# Editing a helical minibinder against a pRiA4b ORF-3 family protein

The starting design was a 66-residue minibinder with three helices, modelled against a plasmid pRiA4b ORF-3 family protein from Trebonia kvetii. Every structure and binding outcome described here came from computer prediction, and none was measured.

Target sequence: MGGEATPELLADLKSCGHPNAAQVADLFAPEPRTAAVPRSPAGVPARRGPTAANGKLCQLLITMRYVDDPPVWRRVVVPAGITLGELHYVIQDAMGWEDCHLHMFTAGKVTYGVPDGDFMSDDQDEDAVRLSDLLSRKGQKLSYTYDFGDDWDHLVKLEKTLRPGSTEALAAGPVPVCLAGEGACPPEDCGGASGYWNLKEALANPDHDDHEDMLEWLGLDRPGDFNPAAFHLAEVNQRLRA

Starting binder sequence: QKFDLSFRQKRAFRERFKRNYPFMRRQGLLPRGKVLLDRALYSGDAADAAEFLDFIEEVEAERENE

Computed backbone of the complex, before any changes:
């Protein structure tokens, strides 16, 4: 019944049109689906033992579409049983996005997102589907769109699965983990791939008409303070572990 | 009536959202906050910008009471 949130959301938006406390109080209600899921709790045994340790891992190549010079991509390892909602946070951290916009996943003709109803009237719930439900064979892929105004499209491709306890799985270490990548994440709100291309061109040429405006927009003293080619694996993994 | 935020205003909205991100995530407010922010940025309606500002001000007030 998640798709029925649209009428309720519309009512919420009308109430939020400068009315006050009751609407806002509802916004502060905690979402019980938090990461610290001590569910096991309700008398659940502490016996979630080897199943978690025996879970397969997926090595994914996440590529930002339509961005080149350089391309922007990340190779990550995640549990195969991760939900798409959890994968969303992995993609955000791996790329360097700030998670301040809506997103969706697309696999074939099916879309997945957050069941708040605003932009997902036909979307399936991303927390109700696992990565392994969609990607089980090498080369299978899904799309991830971040920011419906800028339309940052990402291709998420399964490169291989790793058996728990294998040399490769042990060498990867605690997951999620980034193994490799290239290119800096574009600045938020820079206008999508074409806006980013224009931004890079304006920054690289001091005689460009927009050169000073782009420095000011980015809050930079010098164009070299933003490097489109920058990729720092340790910083990426620090975000993933946080 | 069309209402366009300048780049500087969009940056200010995003920075304000970002300062409250950990609190909103703990409180389950991210889905609502993202809806309101995206509408404020893209709808061209000043009421949507006002709704985001009302929302984020309440978030900030609740965070200070934590």

The binder sat on the target through its first two helices. On helix 1, Phe7, Arg8 and Arg11 met the target's Glu216 and Trp217. Binder Arg14, Phe17, Lys18 and Tyr21 lay along an acidic loop at target Glu98, Asp99 and Cys100, with Arg14 also reaching Asp189. On helix 2, Lys34, Val35, Leu37 and Asp38 covered that loop as far as target His101 and Leu102, while binder Tyr42 hydrogen-bonded to target Asp147. Helix 3 made no steady contact.

Each trial edited the best design so far and was compared with it. Edits always refer to binder residues.

Trial 1. The edits were Gln27→Ile/Arg32→Gln/Asp38→Tyr. Gln27 and Arg32 had no steady partners, whereas Asp38 on helix 2 lay against target His101 and Leu102, hydrogen-bonding to the former and to the backbone of the latter. The variant ranked far lower and was dropped. It could not be placed on the target with confidence. A bulky tyrosine may have disrupted the close polar fit of Asp38, though the other edits could have contributed.

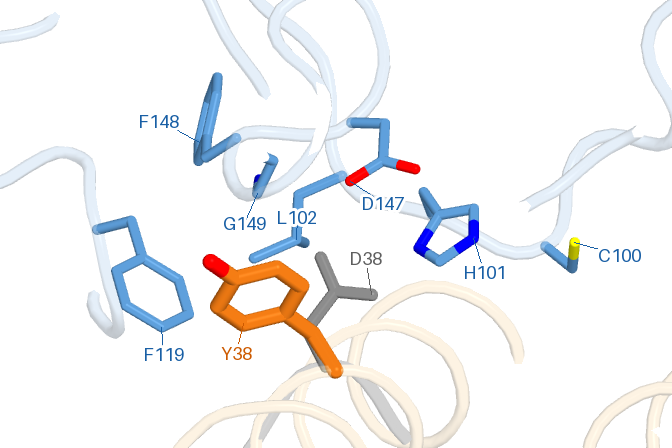
Asp38→Tyr overlaid on the earlier pose near target His101 and Leu102, with the old side chain in gray, the new one in orange and target residues in blue. These views use one predicted model apiece and draw its polar contacts as dashes; a bond that most other predictions lack is treated as absent in the text.

Trial 2. Lys34→Leu changed a helix 2 residue that formed a salt bridge with target Asp99 and rested against His101 and Leu102. Predicted affinity decreased sharply, so the starting design stayed. No reliable pose emerged. Leucine is shorter than lysine and uncharged, so it probably left Asp99 without an important partner.

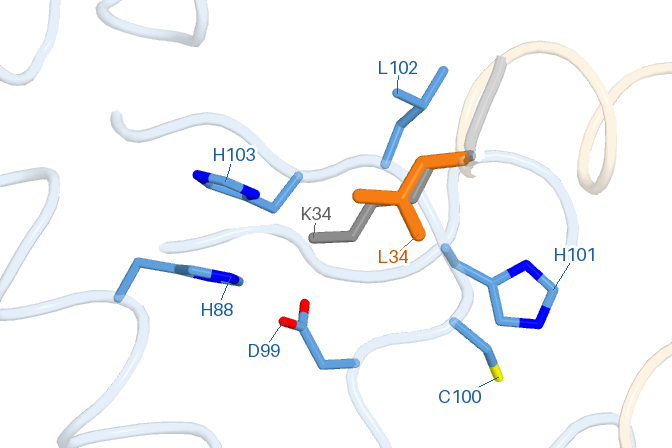
Lys34→Leu overlaid on the earlier pose beside target Asp99, His101 and Leu102.

Trial 3. Asp54→Arg reversed a charge on helix 3, at a position with no steady target contact. The modelled interface improved, and this became the best design so far. The pose shifted, but Arg54 only grazed target Glu4. Extra positive charge may suit this acidic target, although so faint a contact does not explain the gain.

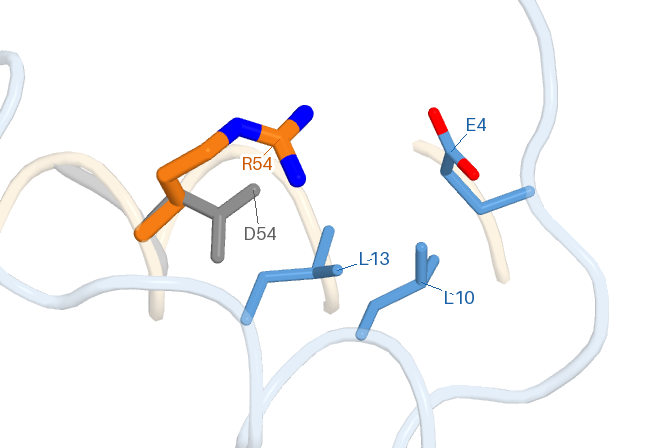
Asp54→Arg near target Glu4, Leu10 and Leu13, with the old binder overlaid on the new pose.

Trial 4. Lys34→Leu was tried again, now alongside Arg54, removing the lysine that paired with target Asp99 and lay against His101 and Leu102. The result was far inferior by the score and was discarded. Once more the binder had no dependable placement, which strengthened the inference that the interface relied on this salt bridge.

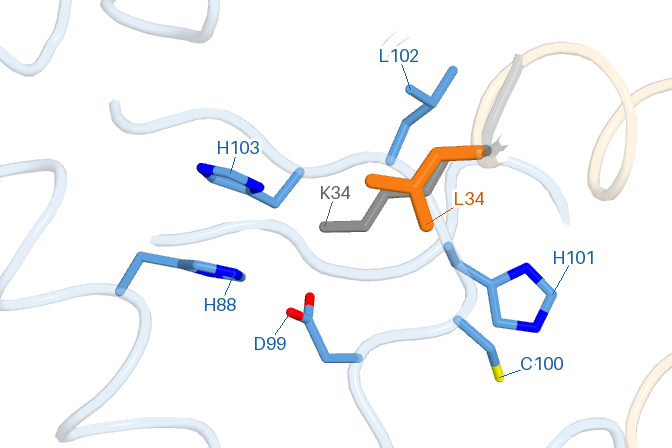
Lys34→Leu in the Arg54 design, overlaid on the earlier pose among target Asp99, Cys100, His101 and Leu102.

Trial 5. This trial combined Arg11→Lys/Pro31→Tyr/Ala49→Val. Arg11 on helix 1 had hydrogen-bonded to the backbone of target Trp217, Pro31 on helix 2 had touched target Val114, and Ala49 on helix 3 had no steady partner. Predicted affinity increased greatly, and all three edits were carried forward. Tyr31 spread across target Leu102, Val114 and Asp116, while Lys11 only brushed Trp217 through Gly219 and Val49 made no lasting contact. In the shifted pose, binder Gly28 gained a backbone hydrogen bond with target Ser40, and binder Asp48 a salt bridge with target Arg33. The broader coverage by the tyrosine ring was a plausible contributor, but no edit could be credited alone.

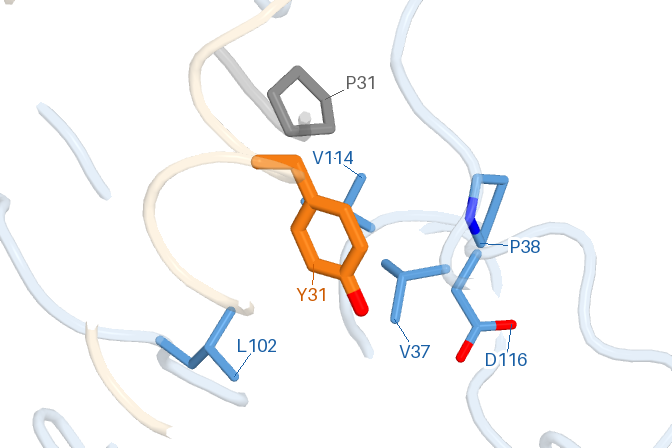
Pro31→Tyr beside target Leu102, Val114 and Asp116.

Trial 6. Leu37→Phe enlarged a hydrophobic helix 2 residue that rested on target Cys100. The variant ranked higher and took over as the best design so far. The binder adopted a different pose, with Phe37 against both Cys100 and His101. The larger, flat ring probably covered this loop more fully, though the rearrangement may also have mattered.

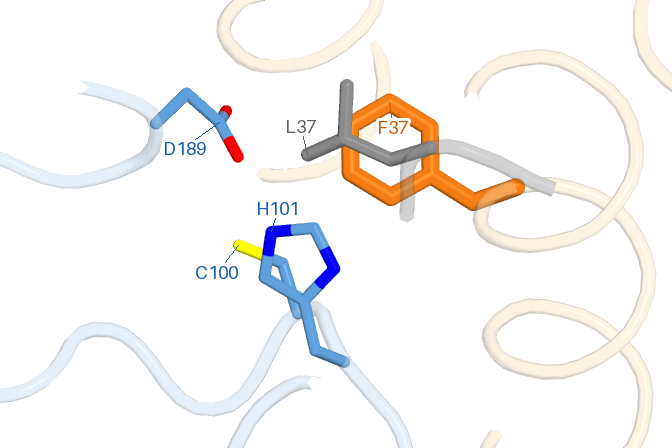
Leu37→Phe with target Cys100, His101 and Asp189.

Trial 7. Next came Tyr21→His/Asp38→Val/Ala46→Lys. Tyr21 had hydrogen-bonded to target Asp99, Asp38 had done so with His101 and the Leu102 backbone, and Ala46 had lightly touched target Asp12 and Leu13. The modelled interface deteriorated badly, and the edits were not kept. In a different pose, His21 preserved the bond to Asp99, Lys46 found no steady partner, and Val38 lay against target Val24 and His101 without hydrogen bonding. As in trial 1, losing the polar bonds of Asp38 was a likely cause, but it was not tested separately.

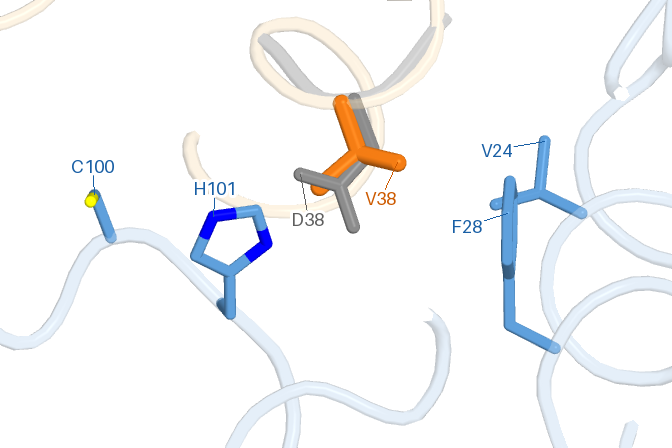
Asp38→Val near target Val24, Phe28 and His101, with the old binder overlaid on the new pose.

Trial 8. Glu58→Leu altered a helix 3 residue that by now lay against target Val24 and Phe28. The ranking was about the same, and Glu58 was retained. The pose shifted so that Leu58 met target Leu9 and Asp12, while binder Val49 lost its contact with target Leu13. Helix 3 seemed to trade one patch for another without net benefit.

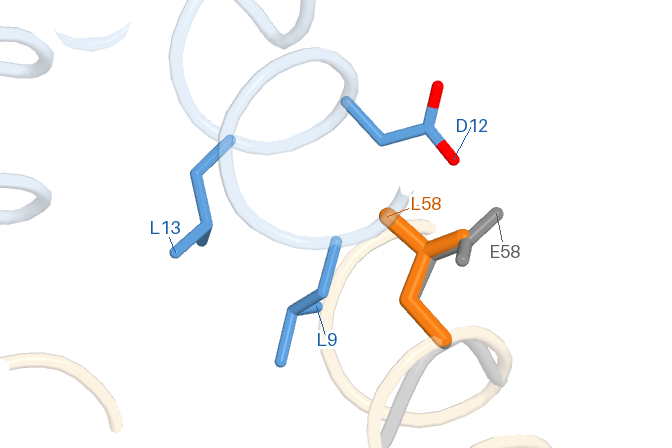
Glu58→Leu near target Leu9, Asp12 and Leu13, with the old binder overlaid on the new pose.

Trial 9. Glu51→Asp shortened an acidic helix 3 side chain that had no steady partner. Predicted affinity was essentially unchanged, so the edit was left behind. Asp51 just reached target Pro30, and a shift in pose brought binder Tyr31 against target Pro38. Keeping the same charge at a peripheral position probably altered little that mattered.

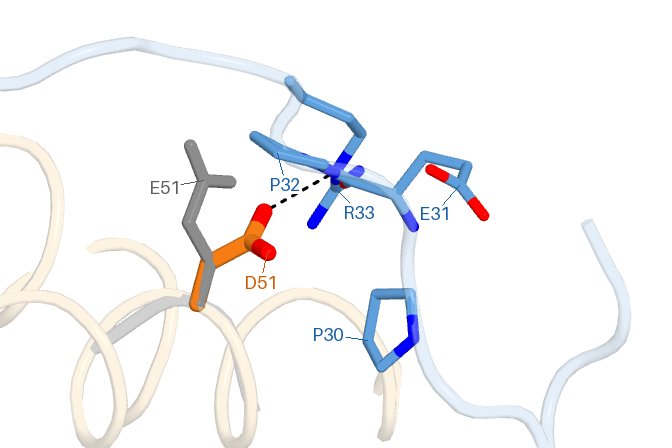
Glu51→Asp near target Pro30, Glu31 and Arg33, with the old binder overlaid on the new pose.

Trial 10. Tyr31→His replaced the ring that covered target Leu102, Val114 and Asp116. The two designs were about level by the score, and tyrosine stayed. With the pose shifted, His31 kept Val114, gave up Leu102 and hydrogen-bonded to Asp116. The new polar bond may have offset the lost packing.

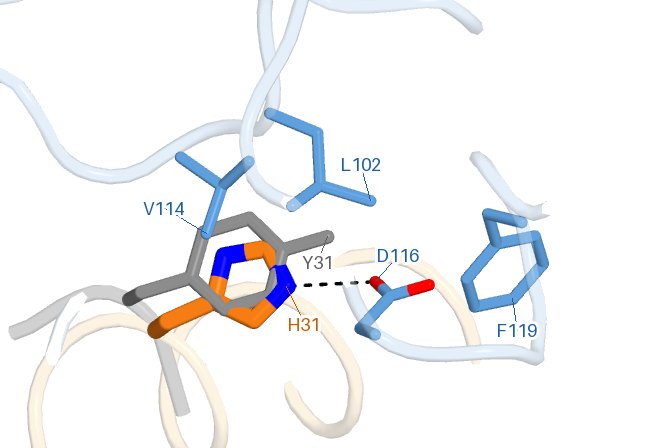
Tyr31→His with target Leu102, Val114, Asp116 and Phe119.

Trial 11. Arg8→Tyr changed the helix 1 residue that formed a salt bridge with target Glu216. The modelled interface neither improved nor deteriorated appreciably, and the edit was not adopted. In a shifted pose, Tyr8 lay against Glu216 and Trp217 and hydrogen-bonded to the backbone of target Asp213. Either these contacts compensated, or the salt bridge had contributed little.

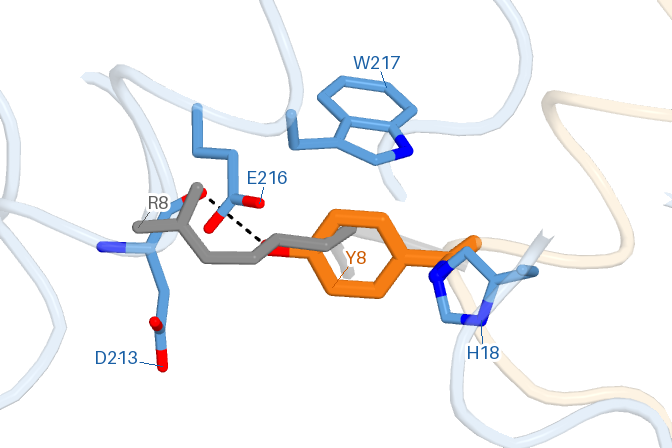
Arg8→Tyr beside target Asp213, Glu216 and Trp217.

Trial 12. Arg8→Gln put a neutral polar residue in place of the same partner of target Glu216. This variant ranked about equally with the best design so far, which remained in place. The pose shifted, and Gln8 only skimmed Glu216 and Trp217. Since almost nothing replaced the salt bridge, it was probably dispensable.

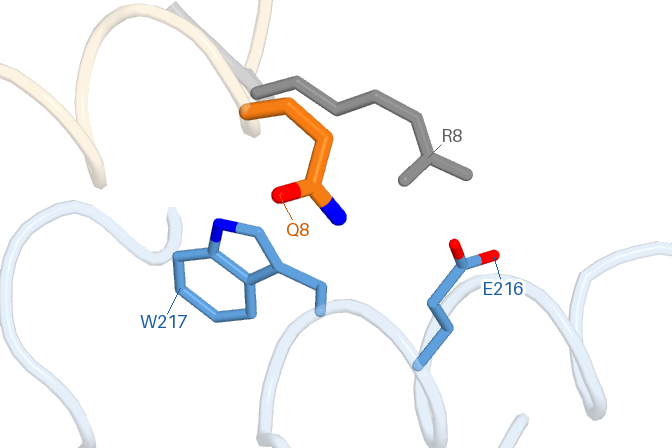
Arg8→Gln beside target Glu216 and Trp217.

Trial 13. Lys11→Ala trimmed a side chain that, in the best design so far, leaned on target Trp217 and hydrogen-bonded to its backbone. Predicted affinity held roughly steady, and lysine was kept. Ala11 scarcely reached Trp217 in the shifted pose. Together with the trials at position 8, this suggested that these polar contacts at the start of helix 1 carried little weight.

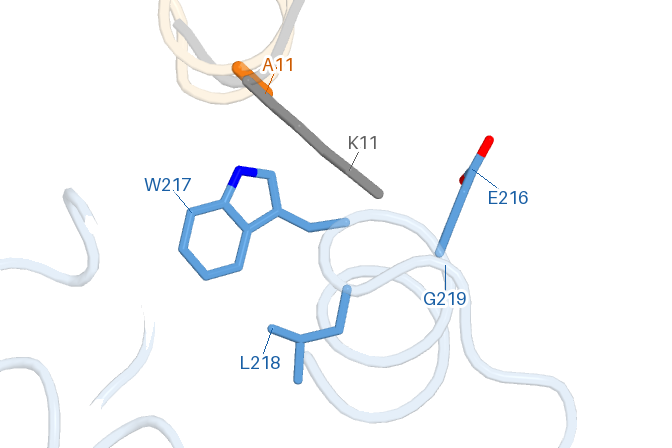
Lys11→Ala near target Trp217, Leu218 and Gly219.

Trial 14. The edits were Lys11→Glu/Tyr21→Trp/Leu30→Ala. Lys11 had hydrogen-bonded to the target's Trp217 backbone and Tyr21 to its Asp99, while Leu30 had faintly touched target Tyr89 and Asp99. The variant ranked much lower and was set aside. Glu11 hydrogen-bonded to Trp217, Trp21 rested on Asp99 and Cys100 without a hydrogen bond, and Ala30 had no steady contact. As the pose shifted, binder Arg14 lost its packing on Cys100 and binder Arg25 left Tyr89. The bulky tryptophan may have displaced helix 1, but added negative charge or the loss of Leu30 could also have been responsible.

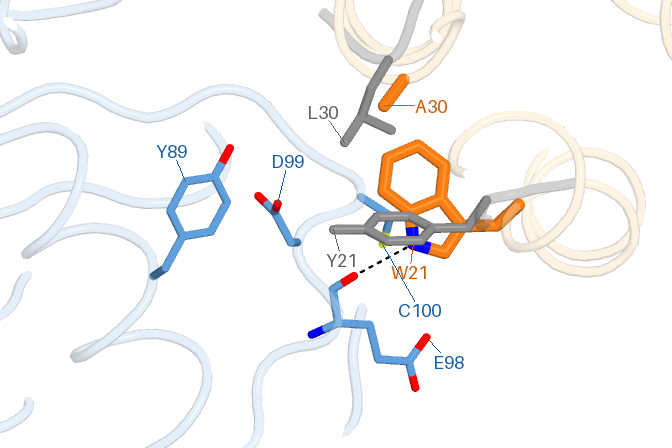
Tyr21→Trp/Leu30→Ala near target Tyr89, Glu98, Asp99 and Cys100.

Trial 15. In Tyr21→Phe/Arg25→Gln/Glu51→Lys, the outgoing Tyr21 had hydrogen-bonded to target Asp99, Arg25 had rested on target Tyr89, and Glu51 had no steady partner. The outcome was inferior by the score, so the edits were not carried forward. Phe21 lay on Asp99 and Cys100 but lacked the hydroxyl needed for the hydrogen bond, and neither Gln25 nor Lys51 held a contact. The shifted pose added a salt bridge between binder Arg32 and target Glu31. That apparently did not make up for the losses at positions 21 and 25, whose effects could not be separated.

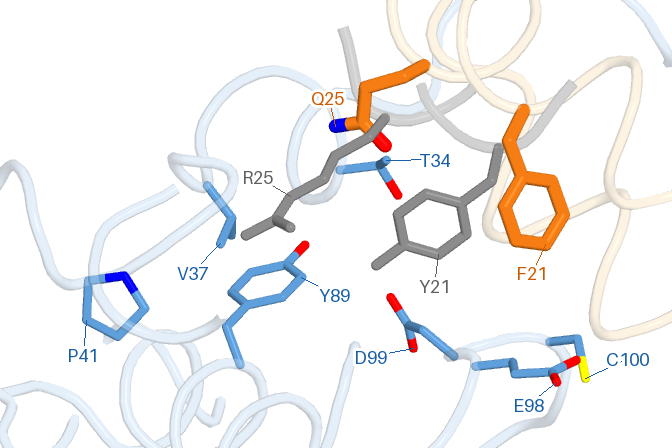
Tyr21→Phe/Arg25→Gln near target Tyr89, Asp99 and Cys100.

The overall best design was the one from trial 6, carrying Arg11→Lys/Pro31→Tyr/Leu37→Phe/Ala49→Val/Asp54→Arg. It ranked far higher than the start, and its interface was predicted with confidence. Helix 3 now touched the target's N-terminal helices, including Leu13, Cys16, Val24, Leu27 and Phe28.

Final binder sequence: QKFDLSFRQKKAFRERFKRNYPFMRRQGLLYRGKVLFDRALYSGDAADVAEFLRFIEEVEAERENE

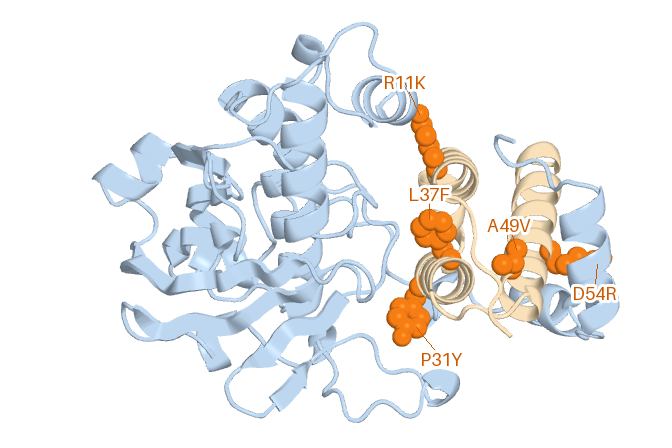
The whole final complex, with the target in pale blue, the binder in pale orange and the side chains that differ from the start as orange spheres.

For this target, the predictions favored a binder built around its loop from Glu98 to Leu102. The clearest preferences were a long, positive side chain at binder position 34, where lysine paired with target Asp99, and an aromatic ring at 37 over Cys100 and His101. Tyrosine and histidine served about equally at 31, beside target Val114 and Asp116. Arginine was preferred to aspartate at 54, for reasons the contacts left unclear.

With less certainty, since they were changed only in combination, the predictions favored keeping Asp38 for its hydrogen bonds to target His101 and Leu102, Tyr21 for its bond to Asp99, and Arg25 against Tyr89. Binder Arg14, Lys18 and Tyr42 held their acidic partners in both the starting and final models, but were never edited. Positions 8, 11, 51 and 58 tolerated the single edits tried there. What the predictions argued against most was trading a charged partner of the central loop for a hydrophobic side chain, at position 34 and probably also at 38.